# Reading the interface between a minibinder and GrpE

The target is the protein GrpE from the Parcubacteria group, possibly a single domain of it: MEEPNQNIQNSGGNENEAEKKLAECEAKRDEYLAGWQRAKADFLNYKKDELRRLQEFARYGNEELMRDLLGILDSFDLGISALEKMGPVEKGIYIIRGQTEEILRRYGVQKIEMQSHALFDPTVHEAVGEVESEEPPGTVLEEVSPGYRLHEKVLRPARVKIAKGKNVE

The starting design is a minibinder of 71 residues: QPDKRKAIRMMLRNLDRAVESLIRNGGSNRDQARKLERFLRRQKRNLEKILDGDDDDFVFEFIDAFDEAAQ

In silico complex, binder last:
Amino acid sequence: MEEPNQNIQNSGGNENEAEKKLAECEAKRDEYLAGWQRAKADFLNYKKDELRRLQEFARYGNEELMRDLLGILDSFDLGISALEKMGPVEKGIYIIRGQTEEILRRYGVQKIEMQSHALFDPTVHEAVGEVESEEPPGTVLEEVSPGYRLHEKVLRPARVKIAKGKNVE
Amino acid sequence: QPDKRKAIRMMLRNLDRAVESLIRNGGSNRDQARKLERFLRRQKRNLEKILDGDDDDFVFEFIDAFDEAAQ
């Protein structure tokens, strides 16, 4: 397979041997450059994935703790309701409930707000009953229990009663 | 008054259950769970004061330690 090259170079054998070595060096350079570029691309993809994981942890890593704290808020609401049936409620109990909800808010947990005359939205509401009303069917009339979201994630829907319309009964 | 005490004792029991759950489930979020445990134990103490009638006009201070953790 080694046929002599019949084309005469501009230089003697030393120059031809130097050109071979240069070509081999350039091929190795290109091989290492391709390897470096592949390794860099892999590292950039790793960094991108790690940043995404850090952002998700920063936003949602405390979800289970926040669900536990919501249970406490529910317990306060039940206790306050029972106390209100018995007469005036000690102011400190409302303060405790308020501080508990404020801590939830600081961790990114917000109440799903009741909007006046809003239509039922199954992404944030759960219908637990229908009530005769003059409002259009599907209008949210009453919040039975509050809903909450952690940033964009609905932790639990607001449980609501919706309008049935006049023709039912 | 006895029915009011019963309702407040129910709230105290629920706080105890919540603290136990935080301790059990606080693994990967242990620092935040400890701060929440401290907050809940303070609220428990404040409810106990209300139950005992020691300071009916007792005003609770907000726990600033959670402001540092909310970042």

The site is a largely helical surface of GrpE. Nonpolar residues, including Leu65, Ile72, Phe76, Leu83, Ile93 and Ile96, lie alongside polar ones such as Asp68, Gln99 and Arg106. The binder's first helix runs along the target from Met86 to Leu65, while its second follows the stretch from Tyr107 to Glu90. A loop and a third helix add contacts near target residues 95 to 107.

All structures and binding effects described here are computed, and none has been measured. Each variant is built on the current lead, meaning the best design so far, and compared with it.

## The second helix and the loop beyond it

The variant p.Leu40Phe + p.Phe62Gly gives a predicted gain over the starting design. Binder Leu40 touches only target Ile72, whereas phenylalanine also reaches Leu69 and Thr100, spanning both stretches of the site. A broad nonpolar ring plausibly fills this space better. In the binder's loop, glycine gives up Phe62's packing against target Gln99, Glu102 and Arg106, and only grazes Gln99.

Elsewhere, binder Leu22 and Leu36 pick up contacts, while Asn14 and Ser21 lose hydrogen bonds to target Ser75 and Asp68, respectively. Because the swaps arrive together, neither can claim the gain alone. Both enter the current lead.

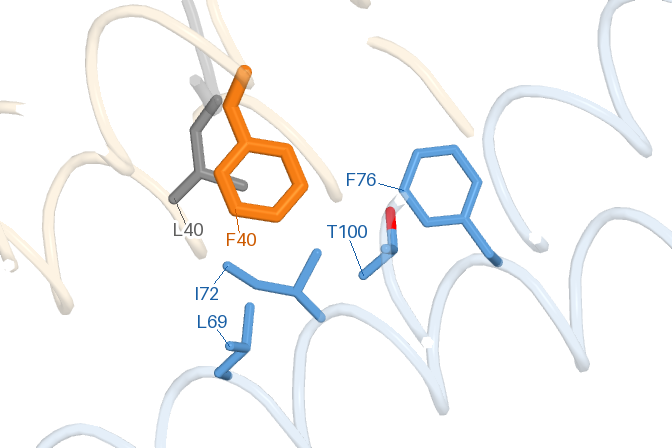
The p.Leu40Phe swap near target Leu69, Ile72, Phe76 and Thr100, with the old side chain gray, the new one orange and target residues blue. Dashes in these pictures mark polar contacts in a single prediction; the text goes by what most predictions agree on, which may be fewer bonds.

With p.Gln43Tyr, the result is a large predicted loss. Binder Gln43 rests against target Ile96. Tyrosine keeps that contact, adds packing against Phe76 and Gln99, and forms hydrogen bonds to Gln99 and the backbone of Ile96 and Thr100. Binder Gln32 meanwhile loses its hydrogen bond to target Asn62.

The richer local contacts do not explain the outcome. One possibility is that a bulky, rigid ring keeps the helices from seating as well as they do around a flexible glutamine. Gln43 stays.

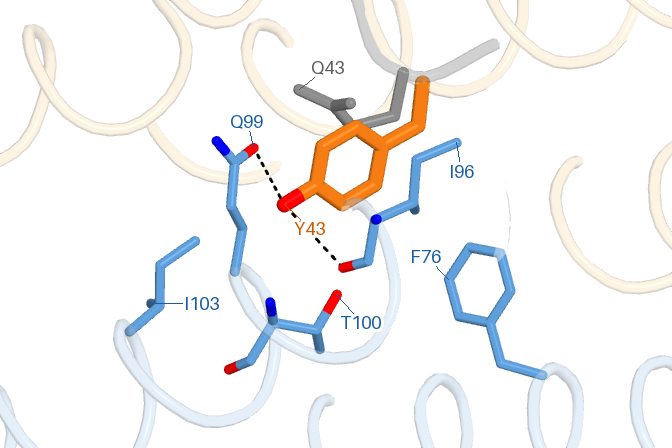
The p.Gln43Tyr swap beside target Phe76, Ile96, Gln99, Thr100 and Ile103.

The swap p.Phe39Ser is expected to reduce affinity. The binder's phenylalanine lies against target Gln99 and Ile103, but serine retains only Ile103. A small polar side chain probably leaves too much of this surface uncovered. Binder Ile8 and Leu22 also lose packing, and added contacts from Asn14 and Ser28 evidently do not compensate. The current lead keeps Phe39.

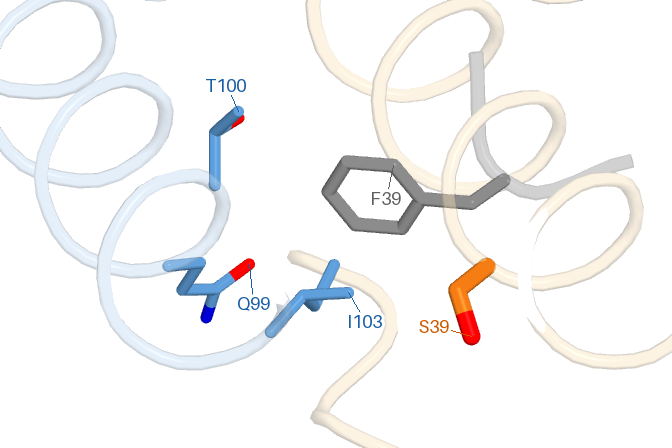
The p.Phe39Ser swap with target Gln99, Thr100 and Ile103.

## The two ends of the first helix

A predicted gain follows from p.Ala7Ile. Binder Ala7 already touches target Leu83 and Met86, and isoleucine extends that reach to Gly79 and Ala82. Glycine and alanine leave a shallow hollow on a helix surface, which a branched nonpolar side chain is likely to fill better than a methyl group.

Farther off, binder Gln43 acquires a hydrogen bond to target Gln99, while binder Leu22 loses contact with target Asp68 and Ile72. As the only swap in this variant, Ile7 earns the credit and is carried forward.

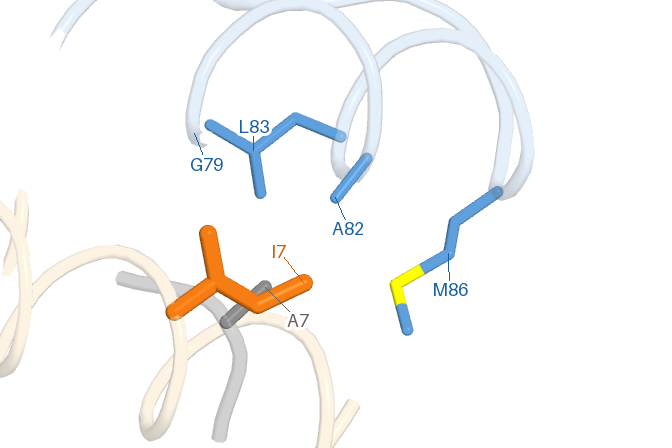
The p.Ala7Ile swap facing target Gly79, Ala82, Leu83 and Met86.

The pair p.Leu22Val + p.Gly27Ser is expected to enhance affinity. Binder Leu22 touches target Leu65 and Leu69, while the shorter valine keeps only Leu69. Position 27, in the following loop, has no lasting target contact as either glycine or serine. Nearby, binder Asn25 begins to pack against target Glu64.

Valine may let this end of the helix settle differently, or serine may restrain the loop, but the contacts cannot decide between these ideas. Both swaps join the current lead.

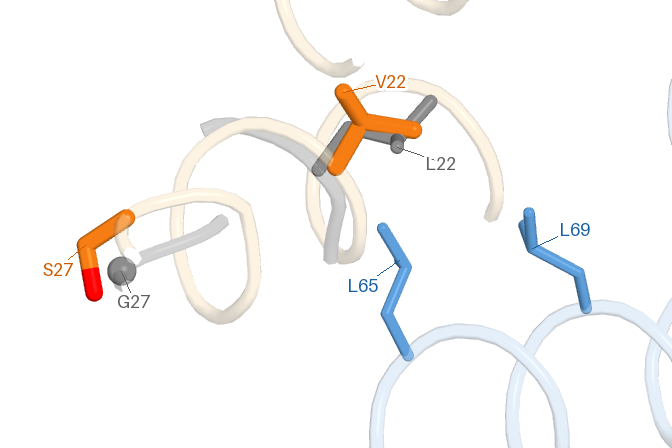
The p.Leu22Val and p.Gly27Ser swaps, shown with target Leu65 and Leu69.

## Around target Phe76 and Ile96

Combining p.Met11Phe + p.Gln43Tyr produces a large predicted loss. In the current lead, binder Met11 lies against target Phe76 and Gly79, and binder Gln43 packs against target Ile96 while hydrogen bonding to Gln99. The variant yields no reliable bound arrangement, so its new contacts cannot be described. Tyr43 is a likely contributor, given its earlier result, but the effect of Phe11 cannot be separated here. Neither swap is kept.

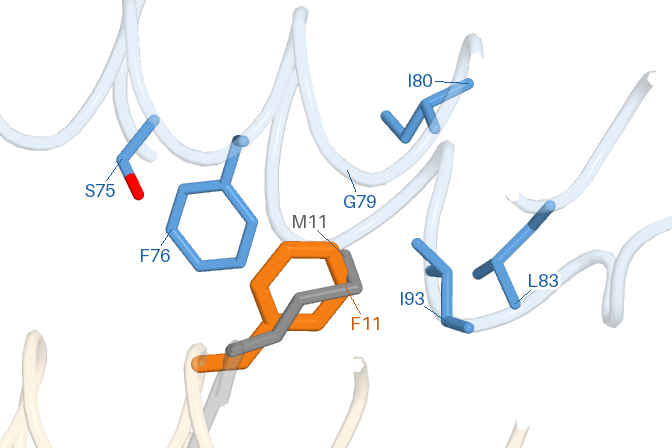
The p.Met11Phe swap with target Ser75, Phe76, Gly79, Ile80, Leu83 and Ile93.

The variant p.Gln43Tyr + p.Asp56Glu is expected to reduce affinity sharply. Tyrosine preserves the Ile96 contact and the Gln99 hydrogen bond on the target, and adds packing against Gln99. In the binder's loop, the longer glutamate fails to reproduce Asp56's hydrogen bond to the backbone of target Lys91. The salt bridge from binder Lys4 to target Glu90 also disappears, along with some packing by binder Ile8 and Ser28.

Tyr43 is common to this and the two earlier large losses, which makes it the likeliest cause, although Glu56 may contribute. The current lead is unchanged.

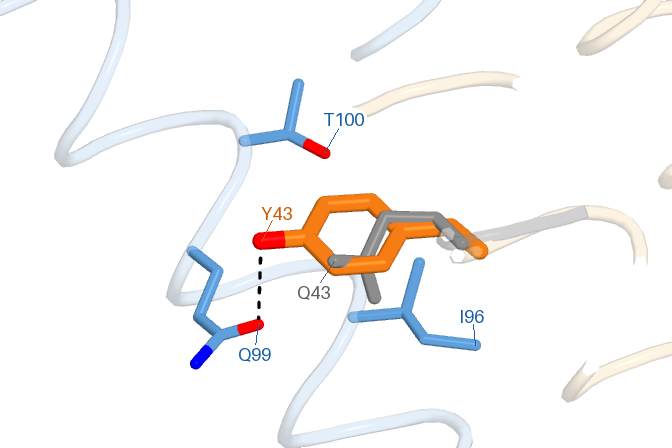
The p.Gln43Tyr swap next to target Ile96, Gln99 and Thr100.

## Along the first helix and away from the contact surface

For p.Pro2Met + p.Leu51Lys, predicted affinity is essentially unchanged. Neither binder position holds a steady contact with GrpE before or after the swap, which probably explains why such different chemistry is tolerated. Binder Ile8 loses its contact with target Ile93 without an evident cost. The swaps are not adopted.

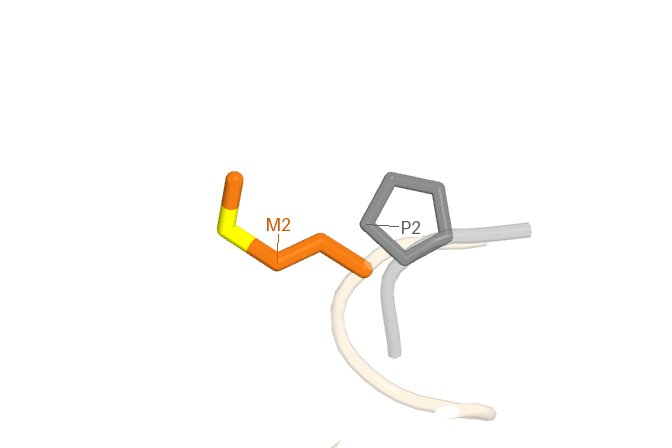
The p.Pro2Met swap, with no target residue near enough to draw.

The pairing p.Met11Phe + p.Ser21Ala brings a predicted loss. Phenylalanine keeps methionine's contacts with target Phe76 and Gly79 and adds Ile80, Leu83 and Ile93. Yet binder Leu47 and Ile50 both lose hold of Ile93, so the ring may be displacing its neighbors. Alanine cannot make binder Ser21's hydrogen bond to target Asp68, and only brushes that residue and Leu65. Binder Asn25 also leaves target Glu64.

Crowding, the missing hydrogen bond or both could be responsible. Met11 and Ser21 remain in the current lead.

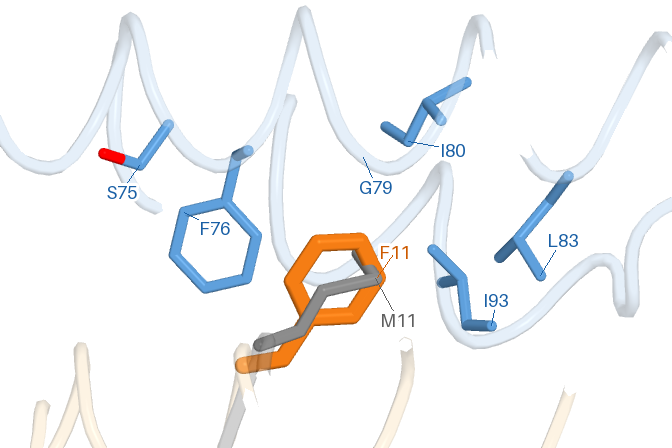
The p.Met11Phe swap among target Ser75, Phe76, Gly79, Ile80, Leu83 and Ile93.

The swap p.Asn14Ala is predicted to be neutral. In the current lead, binder Asn14 only skims target Ile72, Ser75 and Phe76, so there seems little to lose. Alanine packs against Ile72, and binder Ser21 adds packing against target Asp68, but these small adjustments bring no clear advantage. Asn14 is retained.

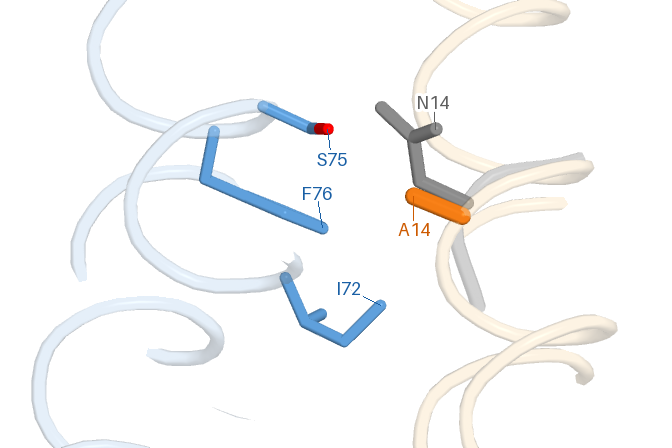
The p.Asn14Ala swap opposite target Ile72, Ser75 and Phe76.

## The charged edges of the site

Little change in affinity is expected from p.Lys4Arg + p.Ala70Tyr. Like binder Lys4, arginine packs against target Leu83 and forms a salt bridge with Glu90, and it also touches Met86. Both side chains offer a long stem and a positive tip, so they probably do the same job. Binder position 70 stays clear of the target, while binder Ser28 gains a hydrogen bond to the backbone of target Asn62. The current lead stands.

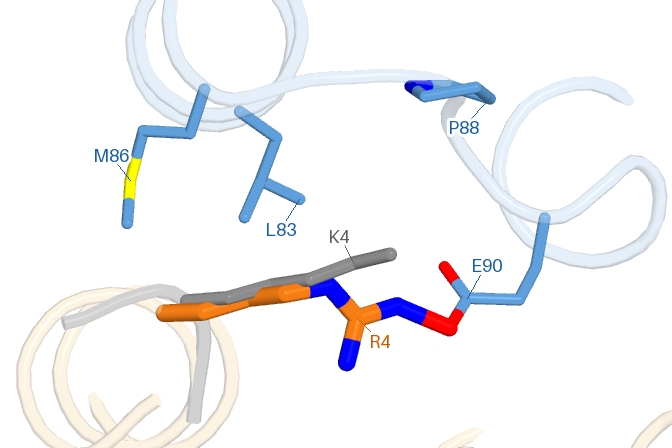
The p.Lys4Arg swap near target Leu83, Met86, Pro88 and Glu90.

The variant p.Met10Gln + p.Asp64Asn shows no clear predicted gain or loss. Binder position 10 has no stable target contact in either form. Replacing binder Asp64 with asparagine turns its salt bridge to target Arg106 into a hydrogen bond, suggesting that a neutral polar partner is enough here. Neither swap is carried forward.

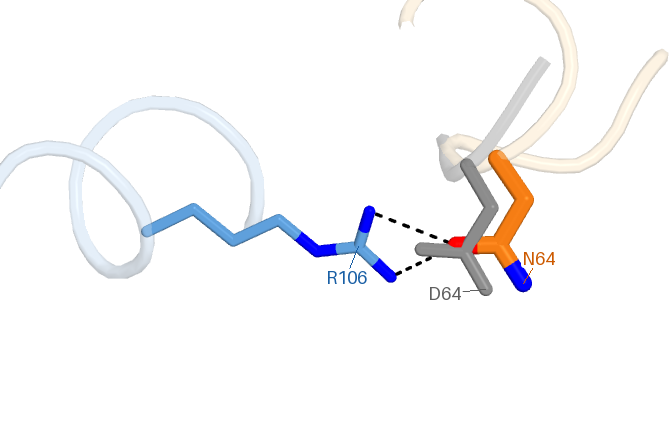
The p.Asp64Asn swap beside target Arg106.

With p.Lys4Ala + p.Ile63Ala, predicted affinity stays about level. Binder position 4 loses both target Leu83 and the Glu90 salt bridge, touching Met86 instead. Binder Ile63 packs against target Gln99, Glu102, Ile103 and Arg106, whereas alanine hardly reaches Arg106. Binder Asp64 also loses its salt bridge, and binder Asp55 comes close to the like charge of target Glu90.

The contacts alone would suggest a cost. These edge interactions may simply contribute little, as is common where water competes for charged groups. The current lead keeps Lys4 and Ile63.

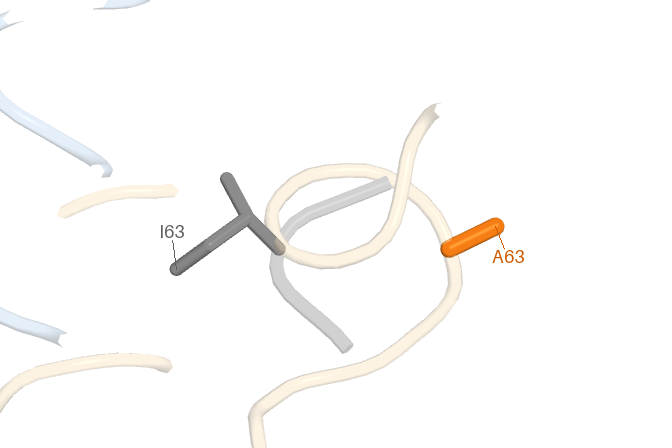
The p.Ile63Ala swap, with the old binder laid onto the new pose and no target residue close enough to draw.

The combination p.Asn25Ala + p.Ile63Leu is likewise predicted to be neutral. Leucine reproduces binder Ile63's target contacts, as suits a side chain of similar size and character. At binder position 25, alanine keeps target Leu65 but loses Glu64 and a hydrogen bond to Asp68. Binder Ser21 loses its own bond to Asp68, and binder Ser28 lifts off target Phe57 and Gly61.

The Asp68 bonds therefore look dispensable in this setting, which weakens them as an explanation for the earlier loss with p.Met11Phe + p.Ser21Ala. These swaps are left out.

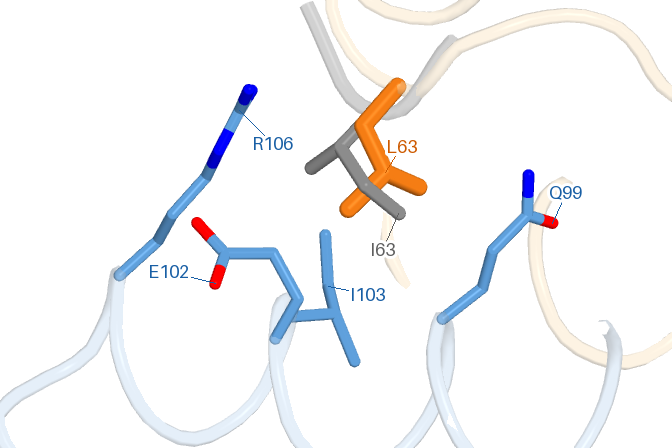
The p.Ile63Leu swap against target Gln99, Glu102, Ile103 and Arg106.

## The binder's termini and the patch at target Tyr107

No appreciable predicted effect accompanies p.Gln71Asn. The binder's C-terminal residue makes no sustained contact with GrpE in either form, so shortening its amide side chain has little to act on. Gln71 stays.

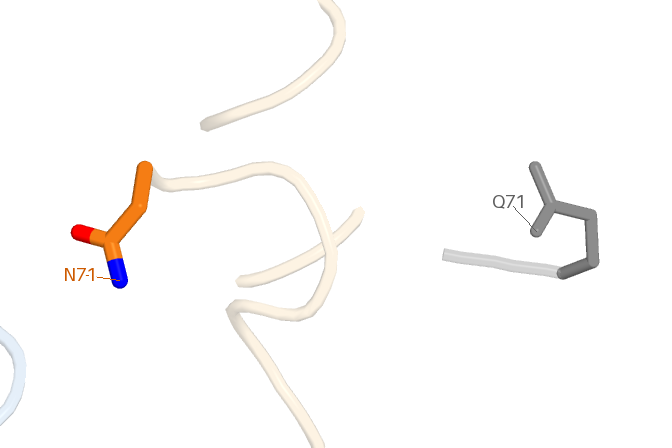
The p.Gln71Asn swap, with the old binder superimposed on the new pose and no target residue within drawing range.

The variant p.Gln1Trp + p.Leu36Tyr carries a predicted loss. Binder Gln1 only glances off target Met86, and tryptophan finds no steady partner. At binder position 36, tyrosine touches the same target residues as leucine, Ile103 and Tyr107. Along the first helix, binder Ile8 loses target Leu83 and Ile93, and binder Ala18 loses target Ile72, while binder Met11 gains target Ile80, Leu83 and Ile93.

The larger residue at 36 may shift how the binder sits, although an effect of Trp1 cannot be excluded. Neither swap is kept.

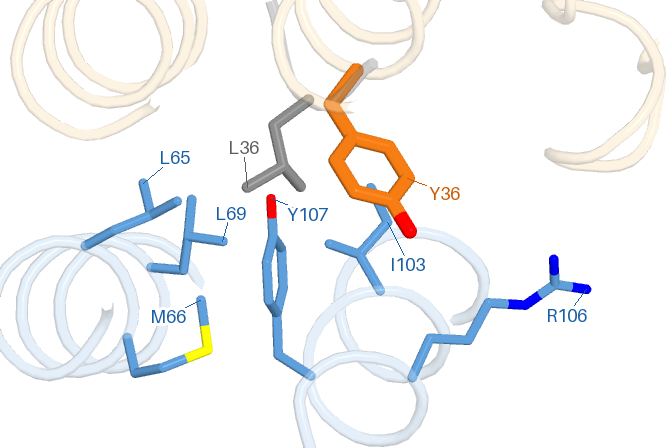
The p.Leu36Tyr swap with target Leu65, Met66, Leu69, Ile103, Arg106 and Tyr107.

## What GrpE wants from a binder

The best design overall carries p.Ala7Ile + p.Leu22Val + p.Gly27Ser + p.Leu40Phe + p.Phe62Gly. It shows a large predicted gain over the start, and its interface is modelled with confidence.

Its sequence is: QPDKRKIIRMMLRNLDRAVESVIRNGSSNRDQARKLERFFRRQKRNLEKILDGDDDDFVFEGIDAFDEAAQ

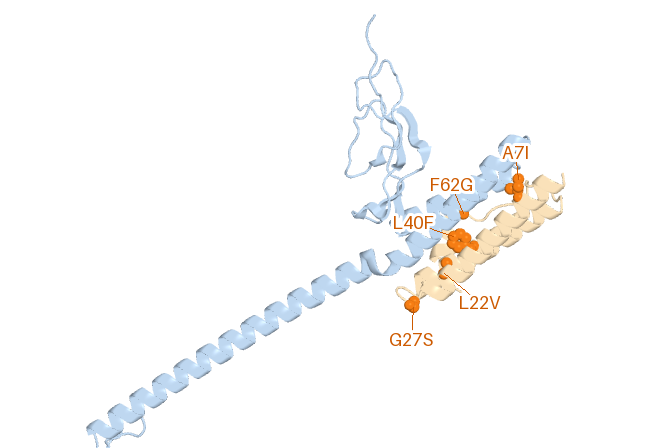
The whole final complex, with the target pale blue, the binder pale orange and side chains that differ from the start shown as orange spheres.

The predictions favor nonpolar side chains sized to the space along the binder's first two helices. The clearest single-swap evidence supports a branched isoleucine at binder position 7, over target Gly79, Ala82 and Leu83, and phenylalanine at binder position 39, against target Gln99, Thr100 and Ile103. Binder Phe40, spanning target Leu69 and Thr100, and binder Val22, on target Leu69, are also favored, though only together with their partner swaps, Gly62 and Ser27. Binder Ile8, Leu15, Ala18, Leu47, Ile50 and Phe60 supply further packing but are never varied.

Elsewhere the predictions favor slimmer side chains: glutamine at binder position 43, beside target Ile96 and Gln99, and more tentatively methionine at 11 and leucine at 36. They argue most strongly against tyrosine at 43, and plainly against serine at 39. Phenylalanine at 11 and tyrosine at 36 are suspect, though neither is tried alone. The salt bridges to target Glu90 and Arg106, the hydrogen bonds to target Asp68 and the packing of binder Ile63 appear more forgiving. On this surface, the predictions favor a good fit among neighboring side chains, and extra contacts alone do not ensure one.